Side-chain swaps in a minibinder against a flavodoxin-like protein

The target is a flavodoxin-like domain-containing protein from Bacillota.

Target sequence: MKTLIVYFSWSNNTKNLVEEINKKLHYDVIRIEKEHPYSSDYNQCAYVEAKEEVEKHIHPQIKELKVDVNNYDRILLFFPIWWYTFPMPVGTFIEQIKNYQGQVALFENSYTNDVQYVKNSIEDFKSIAPSIKVENGLFNKTVEDHIKFITDKKY

Starting binder sequence: SENRFAGMSEAEQKREYERRKAELSDRYTAMSEELRQILRENGGDKNAPAVRAKADEILAYHQQFAQTMLDYEELNPDDVDQEGFMP

In silico complex, binder last:
Amino acid sequence: MKTLIVYFSWSNNTKNLVEEINKKLHYDVIRIEKEHPYSSDYNQCAYVEAKEEVEKHIHPQIKELKVDVNNYDRILLFFPIWWYTFPMPVGTFIEQIKNYQGQVALFENSYTNDVQYVKNSIEDFKSIAPSIKVENGLFNKTVEDHIKFITDKKY
Amino acid sequence: SENRFAGMSEAEQKREYERRKAELSDRYTAMSEELRQILRENGGDKNAPAVRAKADEILAYHQQFAQTMLDYEELNPDDVDQEGFMP
């Protein structure tokens, strides 16, 4: 089984989480990168740019993926919760891989522990890519929790 | 302008920020459940006046915390997860 980590990160917190996890797991990793980056100003990104995208269901253009996902049996997809679900560049990624034949597990972080965001994210994923086998991973857990969970699942 | 953490030690700043963050998380969760109940009471209509009023209240509360986070970050730039504090 060959595993790929895919993540979205704006202020690098998710990036740092993935890097710490992967020190033990040594999987291939790619970053989802929006073609036209969000502002580095929190208020502009959160309350203007990301808000507009989610309200208007805009999946923004992302940079060309550096791998062919079909070379992997599993994707571990990491993102922060933005506006009650995954960030919209993650939506673009899901559209691009909608015919992927492998399995996807979702890993989220948020300042809250509201499990409705996890439910929203997997429901929105299935709405875009109904044929992909998707399951919940972890929400708001530590580096060590991720390593244990991923190892136990034999990803 | 006044940074609300000015005059505190680094340890006091972290304790106060973590306390405010926990309060935000609790209140936001409670208000989100209230919104979901109001939405159900209005037949799922996201544009119903009561639904919109509650959604606006929740967003205004979140925006107040964003300034708290930015004040803390100004003094503690490596200790903030901005992307994890979206609505």
């Amino acid at each position: 089984m060959k595993t790929l980590i895919v993540y979205f990160s704006w202020s690098n917190n998710t990036k740092n989480l993935v890097e710490e996890i992967n020190k033990k797991l040594h999987y291939d990793v790619i970053r989802i990168e929006k073609e036209h980056p969000y502002s580095s100003d929190y208020n502009q990104c959160a309350y203007v740019e990301a808000k507009e995208e989610v309200e208007k269901h805009i999946h923004p253009q992302i940079k060309e993926l550096k791998v062919d996902v079909n070379n992997y049996d599993r994707i571990l997809l990491f993102f922060p919760i933005w506006w009650y679900t995954f960030p919209m560049p993650v939506g673009t990624f899901i559209e691009q891989i909608k015919n992927y034949q492998g399995q996807v597990a979702l890993f989220e972080n948020s300042y809250t522990n509201d499990v409705q965001y996890v439910k929203n994210s997997i429901e929105d994923f299935k709405s875009i890519a109904p044929s992909i086998k998707v399951e919940n991973g972890l929400f708001n857990k530590t580096v060590e929790d991720h390593i244990k969970f991923i190892t136990d699942k034999k990803y | 302008s006044e940074n609300r953490f000015a005059g505190m030690s680094e340890a006091e700043q972290k304790r106060e920020y973590e306390r405010r963050k926990a309060e935000l998380s609790d209140r936001y969760t409670a208000m989100s459940e209230e919104l979901r109940q109001i939405l159900r009471e209005n037949g799922g209509d996201k544009n119903a006046p009561a639904v919109r009023a509650k959604a606006d209240e929740i967003l205004a509360y979140h925006q107040q915390f964003a300034q708290t986070m930015l004040d803390y970050e100004e003094l503690n730039p490596d200790d903030v997860d901005q992307e994890g504090f979206m609505p």

All structures and changes in binding described here are computed predictions, not laboratory measurements.

The first design, p.Phe85Ile, is predicted to bind more strongly than the starting binder and becomes the parent, the best design so far, on which further swaps are made. Both residues at this loop position lie against target Tyr111 and hydrogen-bond through their backbone to target Tyr42, so the local contacts do not explain the gain. Elsewhere, binder Ser25 meets Tyr111 as binder His62 leaves it.

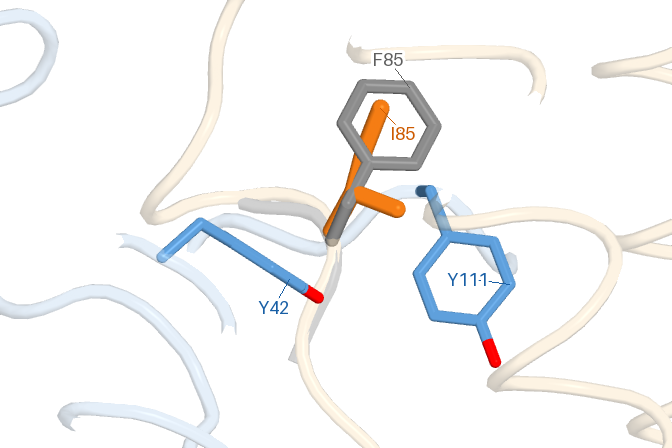
The p.Phe85Ile swap beside target Tyr42 and Tyr111, with the old side chain gray, the new one orange and target residues blue. Throughout, dashed lines are the polar contacts of just the one model drawn; the discussion ignores those that don't recur across predictions.

The design carrying p.His62Arg and p.Met69Val is modelled to associate far less readily than the parent. In the parent's second helix, His62 hydrogen-bonds to target Tyr47 and Met69 rests on target Tyr42. The new design cannot be placed reliably on the target, so disruption of these contacts is only a plausible explanation.

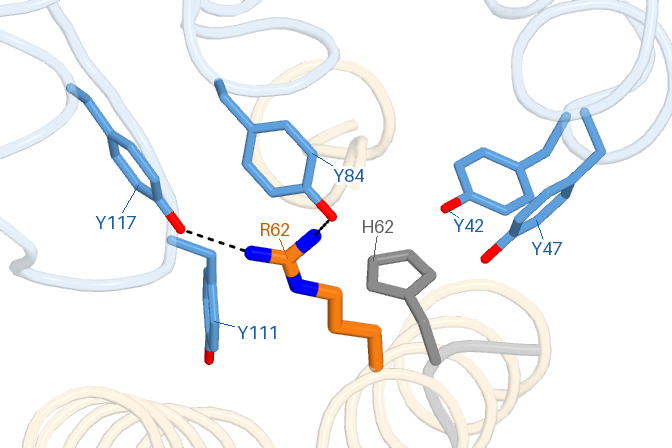
The p.His62Arg swap with target Tyr42, Tyr47 and Tyr111.

The predicted effect of p.Leu24Phe with p.Ile85Asn is favorable, and both are carried forward. In the first helix, Leu24 lies against target Tyr111, whereas Phe24 only grazes target Thr112. Asn85 keeps the contacts of isoleucine, suggesting that this position need not be hydrophobic. Target Tyr111 also gains a hydrogen bond from binder Tyr17 and contact with binder Lys21, although neither swap can be credited alone.

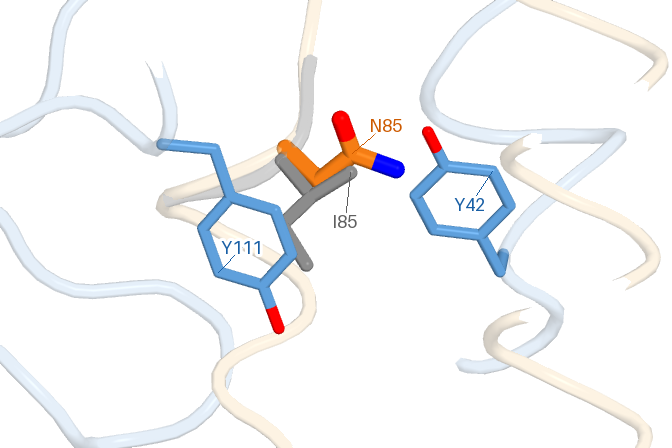
The p.Ile85Asn swap with target Tyr42 and Tyr111.

Once p.Asp81Gln and p.Asn85Tyr are introduced, the modelled interaction weakens greatly. Binder Asp81 hydrogen-bonds to target Asn13 and, through its backbone, to target Tyr111; Gln81 touches Asn13 but makes neither bond. Tyr85 adds packing against target Tyr42, while the first helix loses contacts with target Thr112 and Asp114. The missing bonds, the added bulk or both may be responsible.

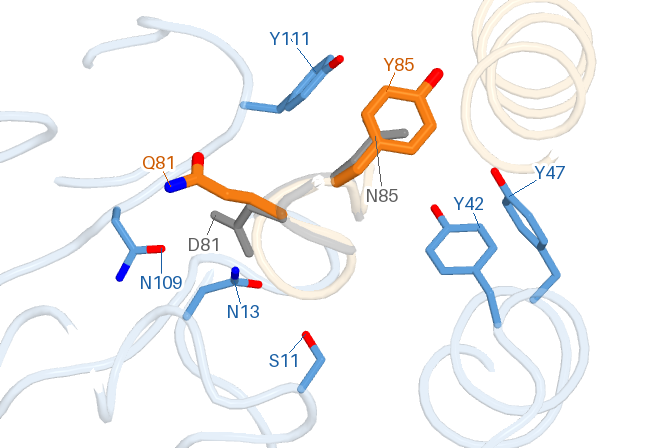
The p.Asp81Gln and p.Asn85Tyr swaps with target Asn13, Tyr42 and Tyr111.

The pair p.Phe24His and p.Tyr28Leu counts as a large loss for predicted binding. Both first-helix positions shift their contacts from target Thr112 to Tyr111, to which His24 hydrogen-bonds. Binder Tyr17 and Lys21 lose their hold on that tyrosine, and binder His62 stops packing against target Tyr47, so the new contacts appear to displace more useful ones.

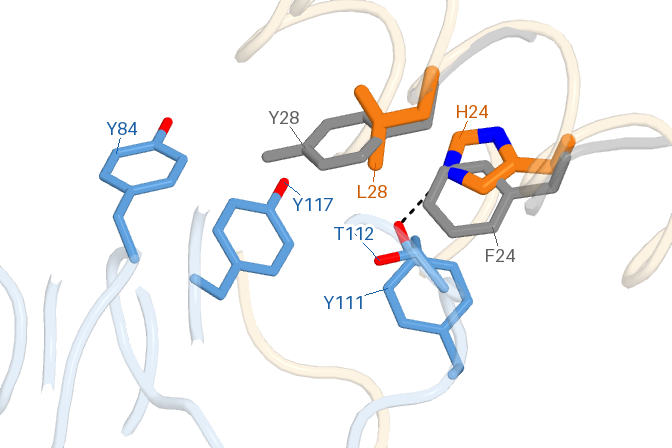
The p.Phe24His and p.Tyr28Leu swaps with target Tyr111 and Thr112.

The binder bearing p.Val80Tyr and p.Glu83Tyr is predicted to underperform the parent by a wide margin. Position 80 hardly reaches the target with either side chain. Glu83, however, hydrogen-bonds to target Ser9, Ser11 and Thr14 and to the surrounding backbone, an array of donors well suited to a carboxylate. Tyr83 makes only a backbone hydrogen bond with target Ser110, and the binder shifts, probably because a bulky neutral ring cannot satisfy this site.

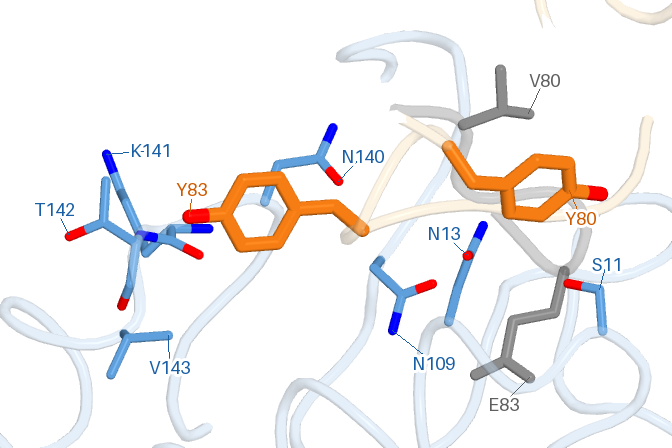
The p.Val80Tyr and p.Glu83Tyr swaps near target Ser11, Asn13 and Asn109, with the parent laid onto the new pose.

Against the parent, predicted binding with p.Tyr28His and p.Glu83Gln is far weaker. His28 only brushes target Thr112, on which Tyr28 rests. Gln83 touches target Asn13 and Tyr111 but loses the glutamate's hydrogen bonds. Because glutamine is nearly the same size, charge and hydrogen-bond acceptance seem to matter here, though the swap at 28 may share the blame.

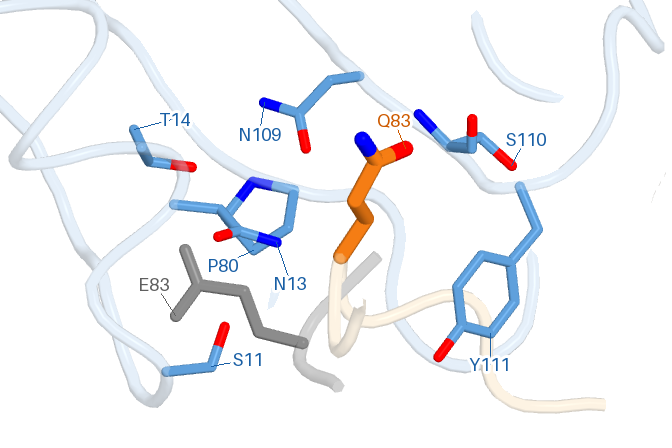
The p.Glu83Gln swap with target Ser11, Asn13, Thr14 and Tyr111.

The design with p.Lys21Ile and p.Tyr28Arg is expected to associate less readily than the parent. Ile21 preserves contact with target Tyr111, and Arg28 stays against target Thr112 while adding a hydrogen bond to target Tyr117. Losses along the same helix, including the bond from binder Tyr17 to Tyr111, may outweigh this addition, but the contacts give no clear cause.

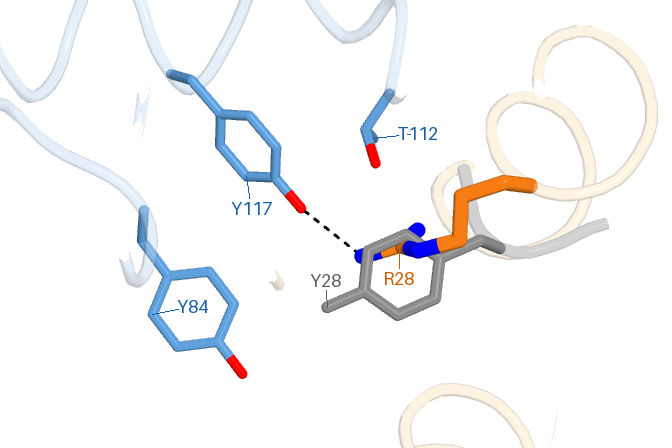
The p.Tyr28Arg swap with target Tyr84, Thr112 and Tyr117.

The computed effect of p.Thr29Tyr with p.Asp81Pro is strongly detrimental. Position 29 meets target Asp114 either way, but Pro81 forfeits the aspartate's hydrogen bonds to target Asn13 and Tyr111. Binder Glu83 also loses some of its bonding to target Ser11 and Asn12. Proline restricts the backbone and may distort the loop that presents this glutamate.

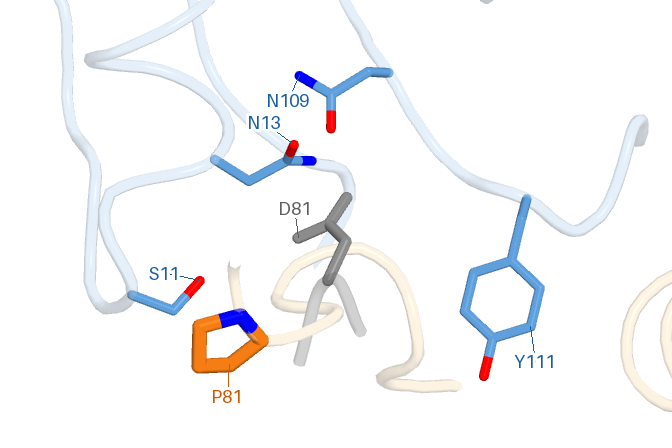
The p.Asp81Pro swap with target Ser11, Asn13 and Tyr111.

Once p.Tyr17Phe and p.Met86Phe are introduced, the predicted interaction strengthens, and this design becomes the parent. Lacking a hydroxyl, Phe17 gives up the hydrogen bond to target Tyr111. Phe86 retains the methionine's contacts with target Trp10, Tyr42, Ala46 and Trp82 and also reaches Cys45 and Ala50. A ring plausibly suits this aromatic, largely nonpolar pocket, but the design does not separate the two swaps.

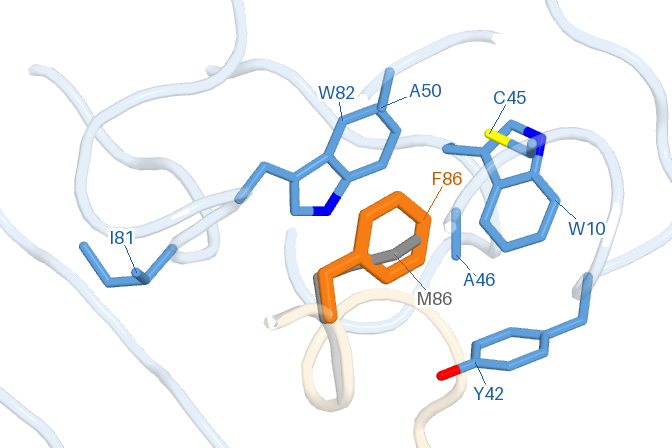
The p.Met86Phe swap with target Trp10, Tyr42, Cys45, Ala46, Ala50 and Trp82.

The pair p.Lys21Arg and p.Glu83Phe amounts to a severe setback for predicted binding. Arg21 stays against target Tyr111 and adds a hydrogen bond to its backbone. Phe83, whose side chain cannot replace the glutamate's hydrogen bonds, only skims target Trp10, Ser11 and Tyr42. Loss of the polar network is the likelier cause.

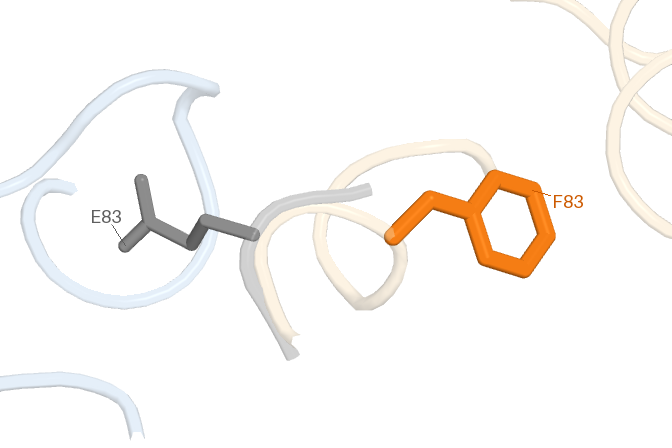
The p.Glu83Phe swap, with the parent laid onto the new pose and no target residue close enough to be drawn.

The binder bearing p.Ser25Asn and p.Gln82Ser underperforms the parent in the prediction. Asn25 reproduces the serine's contacts with target Thr112 and Asn113. Ser82 keeps target Tyr42 and gains a hydrogen bond to target Ser11, but no longer reaches target Trp10, while binder Glu83 loses packing against target Trp82. Covering these rings may be worth more than the added bond.

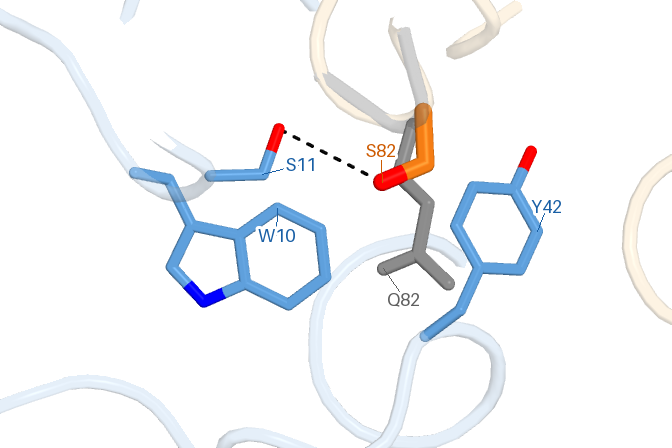
The p.Gln82Ser swap with target Trp10, Ser11 and Tyr42.

Compared with the parent, p.Phe86Val is about equivalent in predicted binding, so Phe86 is retained. Valine still contacts target Ala46 and Trp82 but leaves Trp10, Tyr42, Cys45 and Ala50. A small hydrophobic group apparently suffices, which cautions against attributing the earlier gain to the wider reach of phenylalanine.

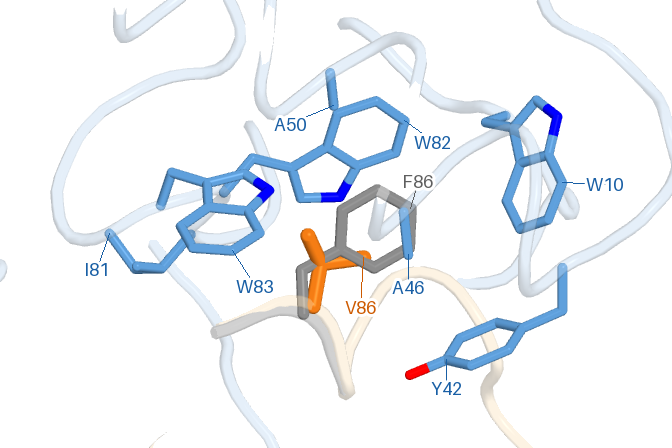
The p.Phe86Val swap with target Trp10, Tyr42, Ala46 and Trp82.

The design combining p.Ala66Leu and p.Met69Val is modelled to associate less readily than the parent. Ala66 fits against target Tyr42 and Tyr47, whereas Leu66 meets only Tyr42. Met69 spans target Tyr42 and Tyr111, whereas the shorter Val69 scarcely reaches Tyr111. Binder Leu59 and Leu70 also lose their tyrosine contacts, suggesting that the second helix sits less snugly.

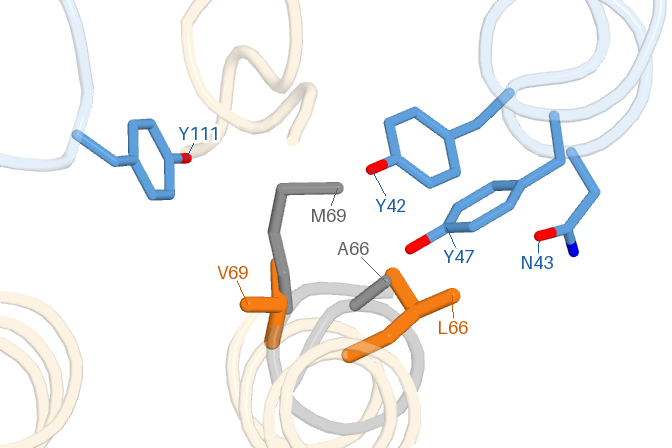
The p.Ala66Leu and p.Met69Val swaps with target Tyr42, Tyr47 and Tyr111.

The predicted effect of p.Glu83Leu with p.Phe86Tyr is highly detrimental. Nonpolar Leu83 loses the hydrogen-bond network and makes only glancing contacts, while Tyr86 retains just target Tyr42 from its pocket. The added hydroxyl may be unwelcome there, but removal of the glutamate could suffice to explain the outcome.

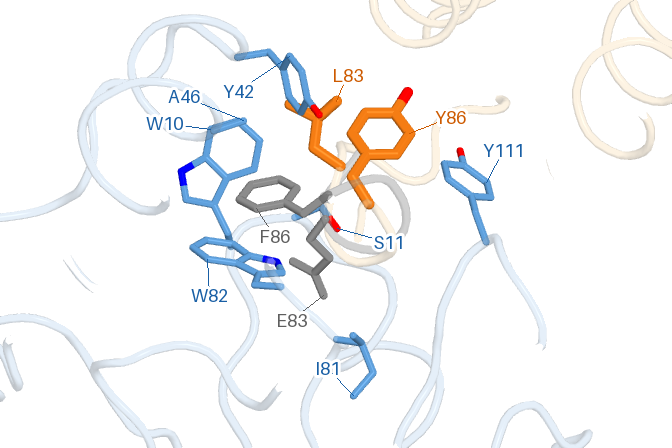
The p.Glu83Leu and p.Phe86Tyr swaps with target Trp10, Ser11, Tyr42 and Trp82.

The best design overall is the parent established by p.Tyr17Phe and p.Met86Phe. Relative to the starting binder it also carries p.Leu24Phe and p.Phe85Asn, and it is predicted to bind far better, with a confidently modelled interface.

Final binder sequence: SENRFAGMSEAEQKREFERRKAEFSDRYTAMSEELRQILRENGGDKNAPAVRAKADEILAYHQQFAQTMLDYEELNPDDVDQEGNFP

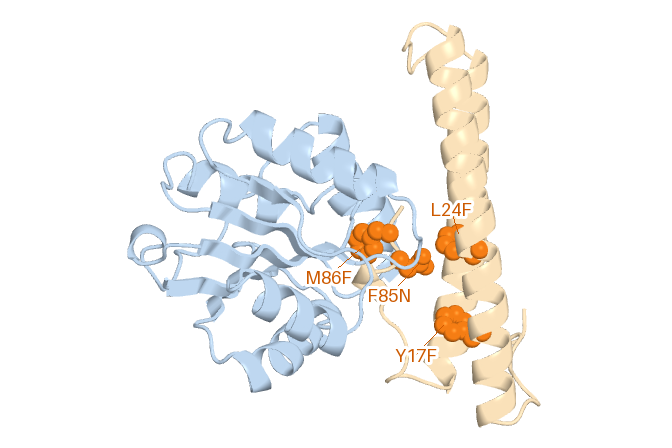
The final complex, with the target pale blue, the binder pale orange and side chains that differ from the start as orange spheres.

The predictions favor, above all, a glutamate at binder position 83, held by the hydroxyl and backbone groups of target Ser9 to Thr14. Every design replacing it fares far worse, although each includes a second swap. Around it, the favored loop has Asp81 bonded to target Asn13, Gln82 against target Trp10 and Tyr42, isoleucine or asparagine rather than an aromatic residue at 85, and a hydrophobic side chain such as phenylalanine or valine at 86, against target Ala46 and Trp82.

On the binder's helices, the predictions favor His62 bonded to target Tyr47, a small Ala66 and a long Met69 against the target's tyrosines, and Tyr28 beside target Thr112, all inferred from paired swaps. They argue against proline at 81, neutral replacements at 83, and adding an isolated hydrogen bond at the expense of established packing.